Redesigning a minibinder against a halobacterial Amphi-Trp domain-containing protein

The target was an Amphi-Trp domain-containing protein from Halobacteria, or possibly one domain of it.

Target sequence: MTTRIERSFRGISERLVVRYLTNLGGERIAKDTVEGEDWTATFSSETVAIGPSLTLTEVTIVFEEEGESEGKDEGESGETNSDTDDSLESLVDKFAQKAMRAGG

Starting minibinder sequence: GIYAIKRLAKFFLREYFRVIPENPGDREKILAGAIYIHDSIAAFSKKQGYELLKLHLENDEDSLNMYLYLRDKNGNKRVYKVSYYKSDYYNQ

This is the structural model for those sequences.
Amino acid sequence: MTTRIERSFRGISERLVVRYLTNLGGERIAKDTVEGEDWTATFSSETVAIGPSLTLTEVTIVFEEEGESEGKDEGESGETNSDTDDSLESLVDKFAQKAMRAGG
Amino acid sequence: GIYAIKRLAKFFLREYFRVIPENPGDREKILAGAIYIHDSIAAFSKKQGYELLKLHLENDEDSLNMYLYLRDKNGNKRVYKVSYYKSDYYNQ
């Protein structure tokens, strides 16, 4: 069961990360947190060296599924949601596509 | 001098901005580009009488940024920020 996904990206800023998460329906609720309808993303950054005098920013993001299960379709049988936690993985894939195009 | 170094830095930021969209997801090529920029600026800075102590690259919300940590001929350390703004990127 995938309720938490951690990913790291190099070369992009926290501000750019927030921009991408906002474009995916999130809202920044704290210095380090963006919250969407059914997900939360918590991020931090550090400077990493890729050579003796060359550095990039690395942003690490923890995506977590909110415990929200609306009554619209609570796939009790599981067939309504054929893939468990597919929405979180889909979100992370969409974010990663943007981050990869920005160099991260 | 320092202005020539900064001009070269801005040229690289503009060219790097083109390379990233053309090679999305190719981390090796993107990192190789950063290394090439670093090595080129280090060599040019030395010709200008400076030592490049550190180079930091950042893709930010509004700009691509390069931070140049330089030591001049007198041994003084200075940090220069050179930016290439993404004005066309925000055209939505």
């Amino acid at each position: 069961m995938t309720t938490r996904i951690e990913r790291s990206f190099r070369g992009i800023s926290e501000r750019l990360v927030v921009r991408y998460l906002t474009n995916l329906g999130g809202e920044r609720i704290a210095k380090d947190t963006v919250e969407g309808e059914d997900w939360t993303a918590t991020f931090s950054s550090e400077t990493v060296a890729i050579g003796p005098s060359l550095t990039l920013t690395e942003v690490t993001i923890v995506f977590e599924e909110e415990g929200e299960s609306e009554g619209k379709d609570e796939g009790e049988s599981g067939e309504t949601n054929s893939d468990t936690d597919d929405s979180l993985e889909s979100l992370v894939d969409k974010f990663a596509q943007k981050a990869m195009r920005a160099g991260g | 001098g320092i202005y020539a170094i900064k001009r070269l830095a801005k040229f690289f930021l503009r060219e790097y901005f083109r390379v990233i969209p053309e090679n999305p997801g190719d981390r090796e090529k993107i990192l190789a580009g950063a290394i090439y920029i670093h090595d080129s600026i280090a060599a040019f800075s030395k010709k200008q009488g400076y030592e490049l102590l550190k180079l930091h690259l950042e893709n930010d919300e509004d700009s691509l940024n390069m931070y140049l940590y330089l030591r001049d001929k007198n041994g003084n350390k200075r940090v220069y920020k050179v930016s290439y703004y993404k004005s066309d990127y925000y055209n939505q």

All structures, and all gains, losses and ties described here, were computed rather than measured.

The starting binder served as the reference, and the first swap made in it was Arg27→Glu, in helix 2. The arginine hydrogen-bonded to the backbone of target Gly104 and lay near another positive side chain, target Arg10. Predicted affinity was essentially unchanged, and the reference stood. Glutamate made no lasting contact with the target, so relief from repulsion may have been offset by the lost hydrogen bond.

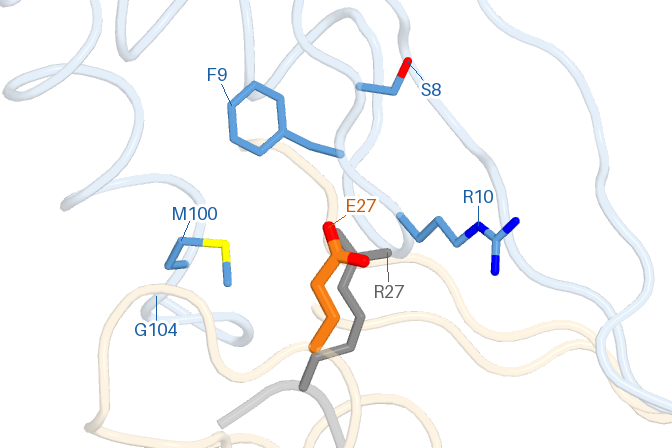
Arg27→Glu near target Phe9, Arg10 and Gly104, with the old side chain gray, the new one orange and target residues blue. Dashes in these pictures mark polar contacts in a single prediction; the text follows the consensus of the predictions, so the two can differ.

Leu57→Ser changed a residue in binder strand 1 whose backbone hydrogen-bonded to that of target Thr55. This design was a far poorer predicted binder and was dropped. It could not be placed reliably on the target. Serine has the same backbone groups, so the leucine side chain probably mattered, perhaps by holding the strand in position.

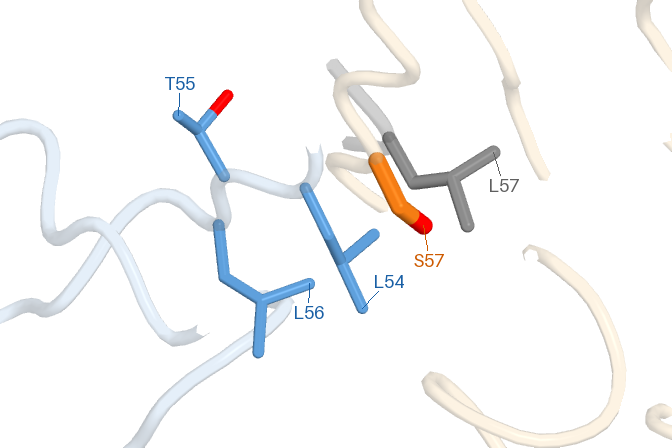
Leu57→Ser beside target Leu54, Thr55 and Leu56.

Glu61→Asp shortened an acidic loop residue that lay against target Arg15 and Arg19 and formed a salt bridge with the latter. The design was predicted to bind about as tightly as the reference, which was retained. Aspartate preserved these contacts, suggesting that the charge did not need the longer reach.

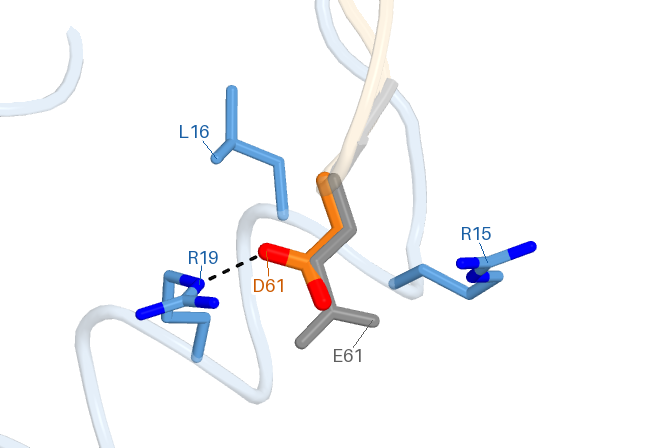
Glu61→Asp with target Arg15, Leu16 and Arg19.

Next door, Asp60→Glu lengthened a side chain that hydrogen-bonded to target Ser13 and formed a salt bridge with target Arg15. Predicted affinity decreased sharply, and the swap was discarded. No dependable binding arrangement emerged. Since the charge was the same, the extra methylene may have left the carboxylate unable to fit between its partners.

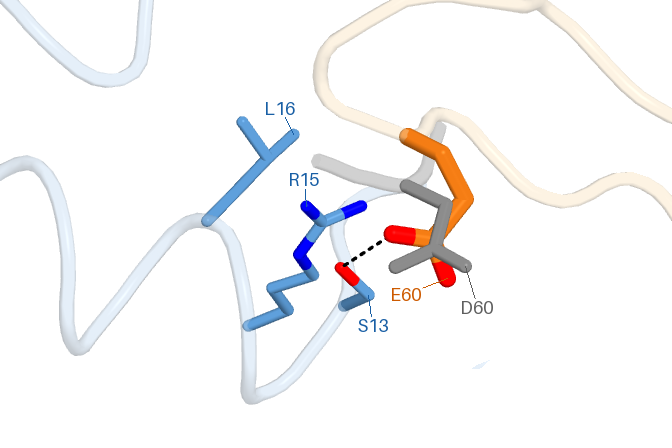
Asp60→Glu with target Ser13, Arg15 and Leu16.

Tyr90→Leu altered a position in binder helix 3 that had no persistent contact with the target. The result was a better predicted binder, and it became the reference. Leucine also stayed clear of the target, so the contacts did not explain the gain; an effect within the binder's own fold was one possibility.

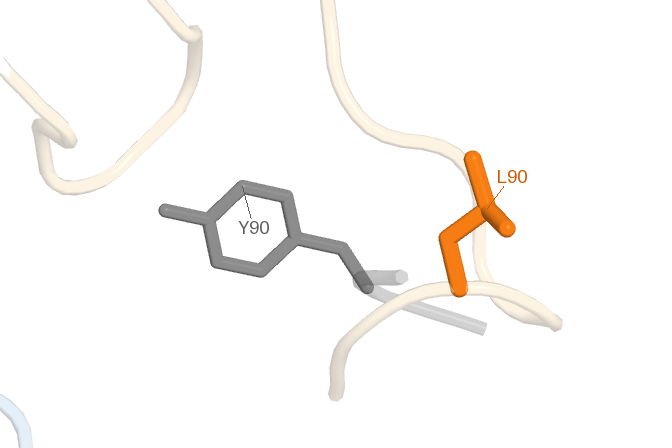
Tyr90→Leu, with the old binder laid onto the new pose and no target residue near enough to draw.

Glu61→Gln removed the charge from the binder residue that touched target Arg15 and paired with target Arg19, while keeping its size. The swap was predicted to destabilize the complex greatly and was not kept. Glutamine still rested against Arg19 but lost the salt bridge and the Arg15 contact. Together with the tolerated aspartate, this pointed to charge as the important property.

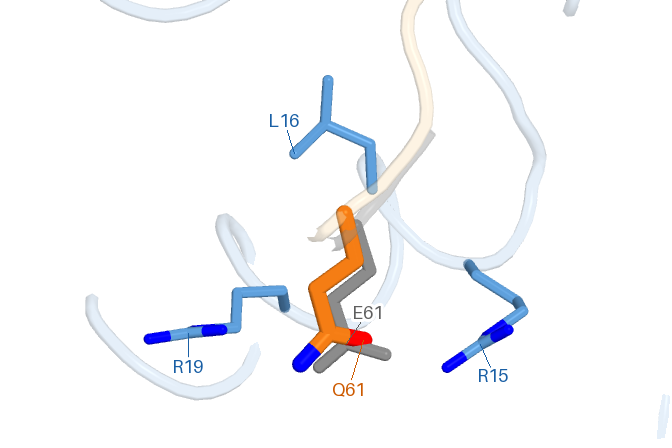
Glu61→Gln with target Arg15, Leu16 and Arg19.

Asn59→Ser fell in binder strand 1. The asparagine made backbone hydrogen bonds with target Gly11 and Ser13, touched target Ile12 and Leu16, and hydrogen-bonded to the backbone of target Ala102. The design was predicted to bind much more weakly and was set aside. Its position on the target was uncertain. In this version of the binder, the smaller side chain may have given too little support.

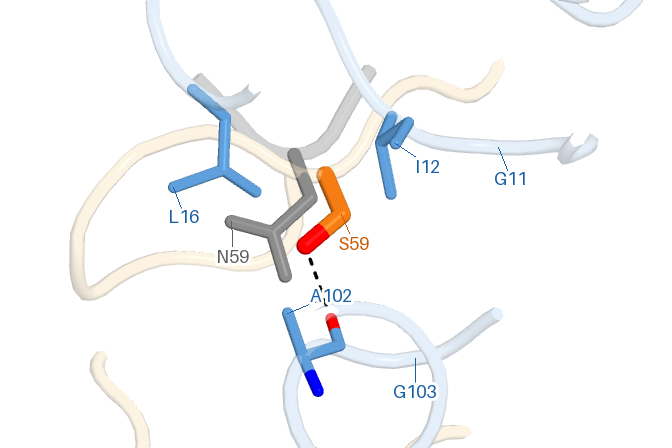
Asn59→Ser among target Gly11, Ile12, Leu16 and Ala102.

Leu31→Phe enlarged a residue in binder helix 2 that rested against target Ile50. A large decrease in predicted affinity followed, leaving the reference in place. The model found no convincing complex, possibly because the rigid ring did not fit where the branched leucine had.

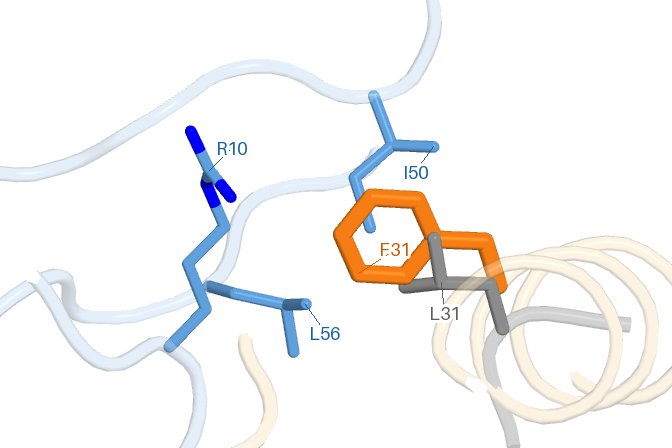
Leu31→Phe with target Arg10, Ile50 and Leu56.

Ala34→Ser added a hydroxyl one turn along the same helix, where alanine only grazed target Leu54. This was a much poorer predicted binder and was rejected. Serine brushed target Ile50 and Leu54, while contacts elsewhere were rearranged. A hydroxyl beside these nonpolar side chains may have given up water without finding a hydrogen-bonding partner.

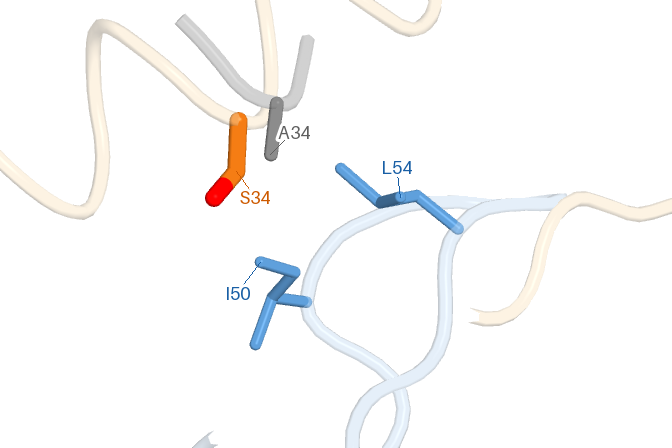
Ala34→Ser beside target Ile50 and Leu54.

Arg27→Met put a nonpolar side chain in place of the arginine that lay near target Arg10 and bonded to the backbone of target Gly104. Predicted affinity decreased steeply, and the reference was unchanged. Methionine touched Gly104 without a hydrogen bond, and binder Ile20 lost contact with target Ala102 and Gly103. Removing the positive charge was evidently not enough. Because glutamate had been tolerated, the site seemed to prefer a polar residue.

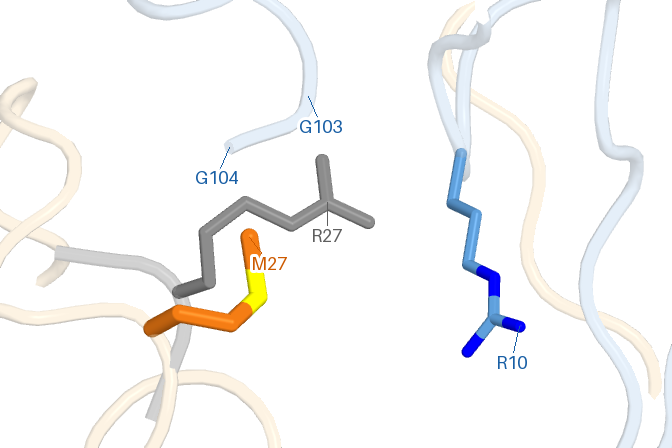
Arg27→Met with target Arg10, Gly103 and Gly104.

Gln92→Glu added a negative charge at the binder's C-terminus, which did not regularly touch the target. The design was predicted to bind more weakly and was not carried forward. Glutamate made no lasting contact either, and the small contact gains elsewhere did not account for the result.

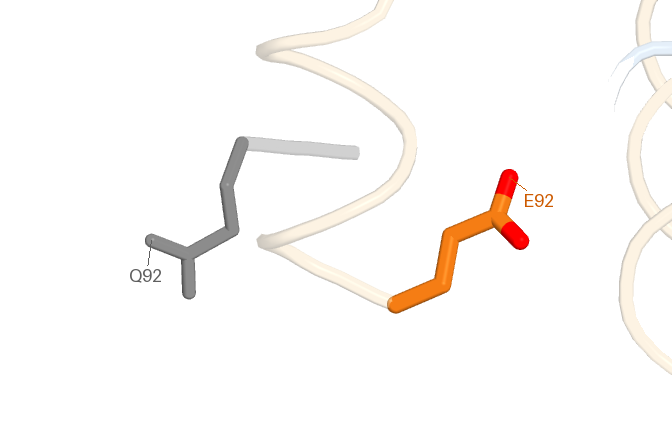
Gln92→Glu, with the old binder laid onto the new pose and no target residue within drawing range.

Glu61→Lys reversed the charge facing target Arg15 and Arg19. The swap was predicted to destabilize the complex severely and was dropped. No trustworthy binding mode was found, as might be expected when a salt bridge gives way to repulsion from nearby arginines.

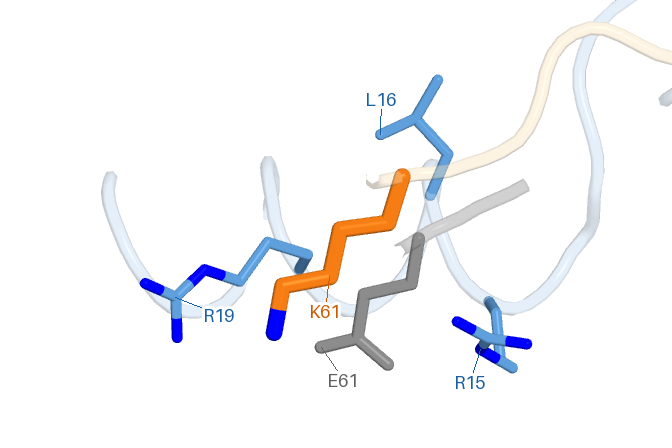
Glu61→Lys with target Arg15, Leu16 and Arg19.

Glu61→Asp was then tried in the Leu90 reference, where glutamate still touched target Arg15 and paired with target Arg19. Predicted affinity held about level, so glutamate stayed. Aspartate again kept the salt bridge, and binder Glu58 gained a hydrogen bond to target Thr57. Either acid appeared to suit this position.

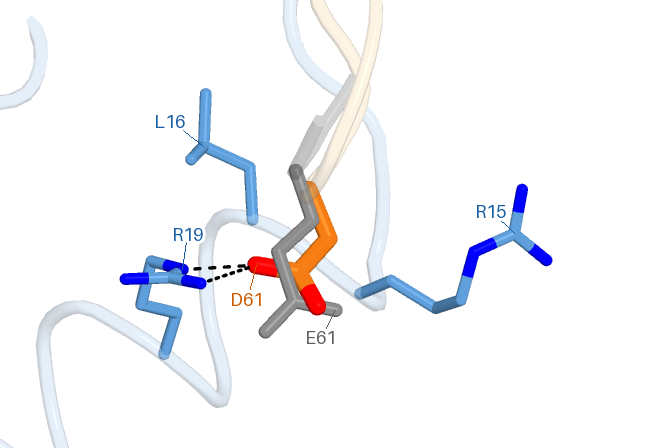
Glu61→Asp in the Leu90 binder, with target Arg15, Leu16 and Arg19.

Arg27→Gln placed a neutral amide where arginine bonded to the backbone of target Gly104 and approached target Arg10. The design was predicted to bind more tightly and became the reference. The binder shifted: Gln27 touched target Phe9 and Arg10 and hydrogen-bonded to the Arg10 backbone, while binder Glu22 gained a salt bridge with target Lys98. Of the residues tried here, only glutamine both avoided the like charge and bonded to the target backbone, which may explain its advantage.

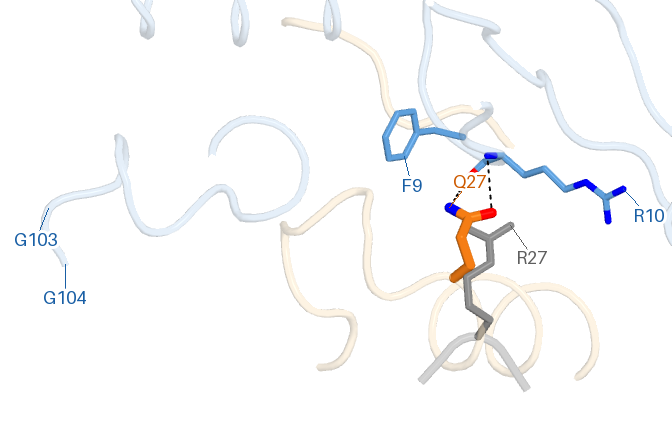
Arg27→Gln with target Phe9, Arg10, Gly103 and Gly104.

Pro24→Ala changed a binder loop residue that now nestled among target Phe9, Ile12, Tyr20, Phe95 and Ala96. Predicted affinity decreased, and proline was retained. Alanine made no consistent contact, and the salt bridge from binder Glu22 to target Lys98 disappeared. Proline probably supplied both a nonpolar surface and a constrained loop shape.

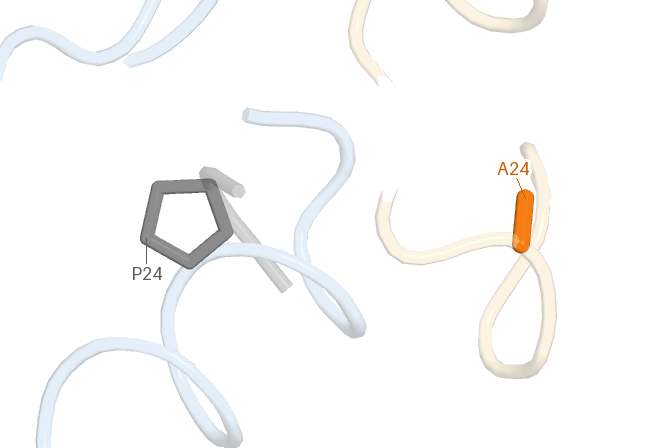
Pro24→Ala, with the old binder laid onto the new pose and no target residue close enough to show.

Glu22→Met, in binder helix 1, replaced the acid paired with target Lys98. It gave a poorer predicted binder and was discarded. Methionine only skimmed target Met100, and binder Pro24 lost its contacts with target Phe9, Tyr20 and Phe95. The salt bridge may have helped hold this region in place.

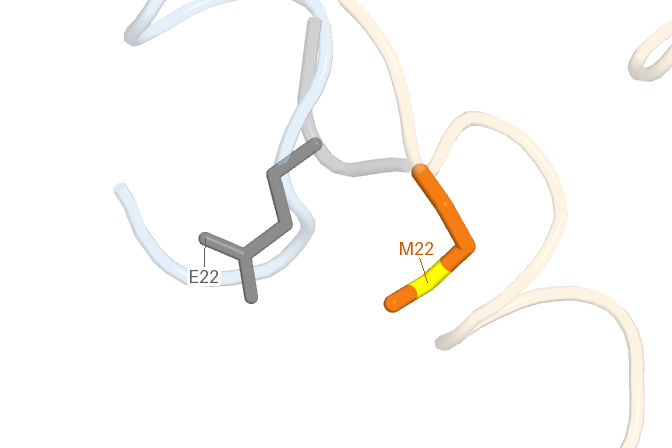
Glu22→Met, with the old binder laid onto the new pose and no target residue near enough to draw.

Pro24→Trp brought a large aromatic side chain to the loop position surrounded by target Phe9, Ile12, Tyr20, Phe95 and Ala96. The swap was predicted to destabilize the complex and was not adopted. Tryptophan made only a glancing contact with target Met100, and the Glu22 salt bridge was again lost. As with alanine, proline's particular shape seemed hard to replace.

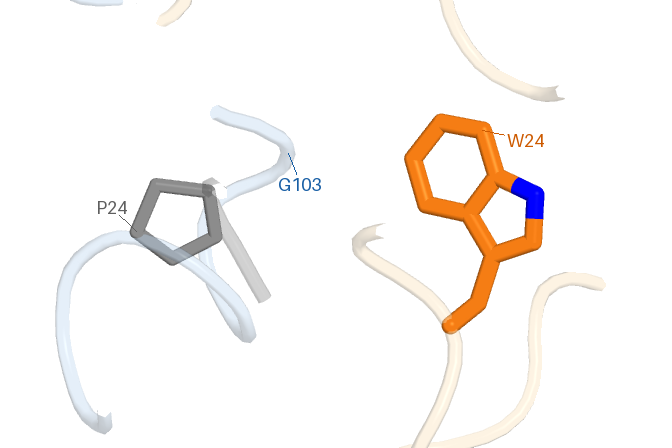
Pro24→Trp near target Gly103.

Pro21→Lys + Asn59→Ser combined swaps in binder helix 1 and strand 1. Pro21 had no regular target contact, whereas Asn59 made backbone hydrogen bonds with target Gly11 and Ser13 and touched target Ile12 and Leu16. Predicted affinity increased, and the pair entered the reference. Ser59 kept the backbone bonds and the Ile12 contact and added a hydrogen bond to the backbone of target Ala102, while Lys21 lay near the similarly charged target Arg101. Binder Ile20 regained target Ala102 and Gly103, and Glu22 lost its salt bridge. Neither swap could be credited alone. Serine's earlier failure, in a binder with Pro21 and Arg27, suggested that its effect depended on the surrounding sequence.

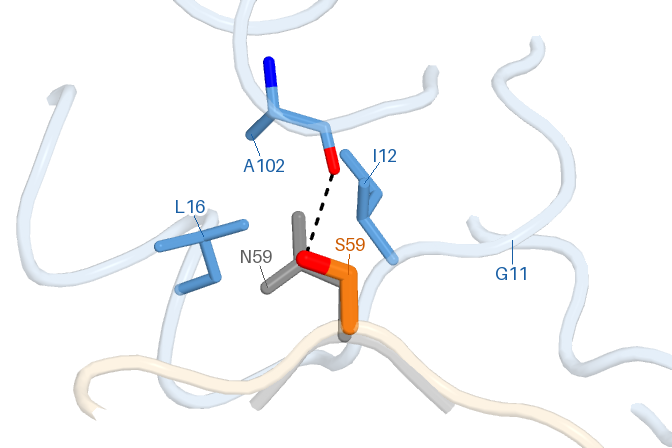
The Asn59→Ser swap of the pair, with target Gly11, Ile12, Leu16 and Ala102.

Asp60→Ala removed the binder carboxylate that hydrogen-bonded to target Ser13 and paired with target Arg15. This design was predicted to bind more weakly, so the reference stood. Alanine only lightly touched target Ser13 and Leu16. Taken with the glutamate result, this suggested that the site needed both a negative charge and aspartate's short reach.

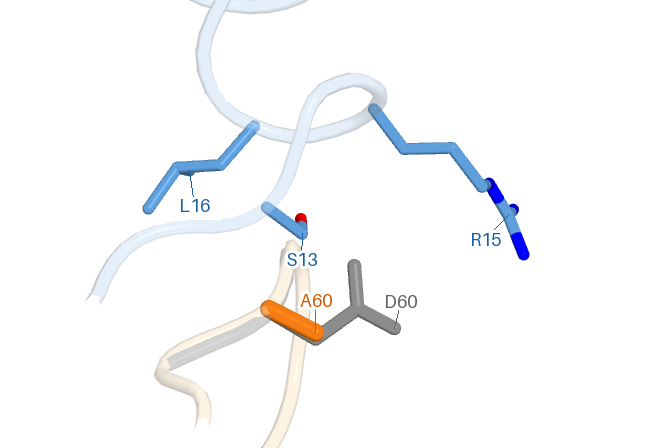
Asp60→Ala with target Ser13, Arg15 and Leu16.

The best design overall carried Pro21→Lys + Arg27→Gln + Asn59→Ser + Tyr90→Leu. It was a far better predicted binder than the starting sequence, and its interface was modelled with confidence.

Final sequence: GIYAIKRLAKFFLREYFRVIKENPGDQEKILAGAIYIHDSIAAFSKKQGYELLKLHLESDEDSLNMYLYLRDKNGNKRVYKVSYYKSDYLNQ

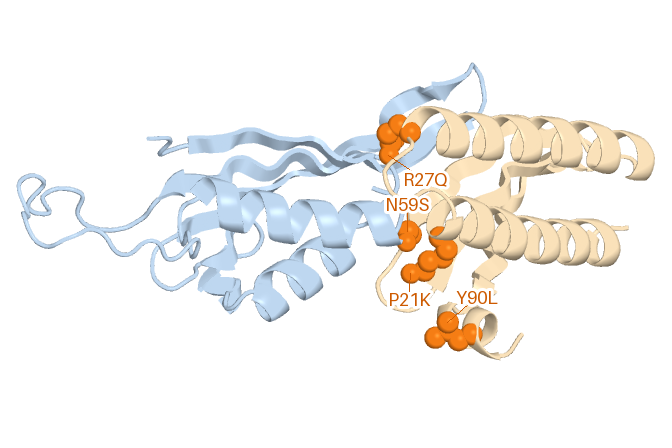
The whole final complex, with the target pale blue, the binder pale orange and side chains that differ from the start shown as orange spheres.

For this target, the predictions favored a binder strand that paired with the target backbone, through Leu55 and Leu57 at target Ser53 and Thr55, and through residue 59 at target Gly11 and Ser13. Leucine was much preferred to serine at 57, while serine at 59 was favorable only in the design that also had Lys21 and Gln27. Binder His38 and His56 added hydrogen bonds but were never varied. Facing target Arg15 and Arg19, the predictions favored an acidic loop, with aspartate specifically at 60 and either acid at 61.

On the helical side of the binder, they favored Leu31 and the small Ala34 beside target Ile50 and Leu54, proline at 24, and a neutral, polar glutamine at 27, which in the final model bonded to the backbone of target Gly104. Glutamate was preferred to methionine at 22, although its salt bridge did not persist. Away from the interface, Leu90 and Gln92 were favored for reasons the contacts did not reveal. The swaps to avoid, by these predictions, were those that removed or reversed the loop's negative charges, lengthened Asp60, replaced Pro24, or introduced an aromatic ring at 31, a hydroxyl at 34 or methionine at 27.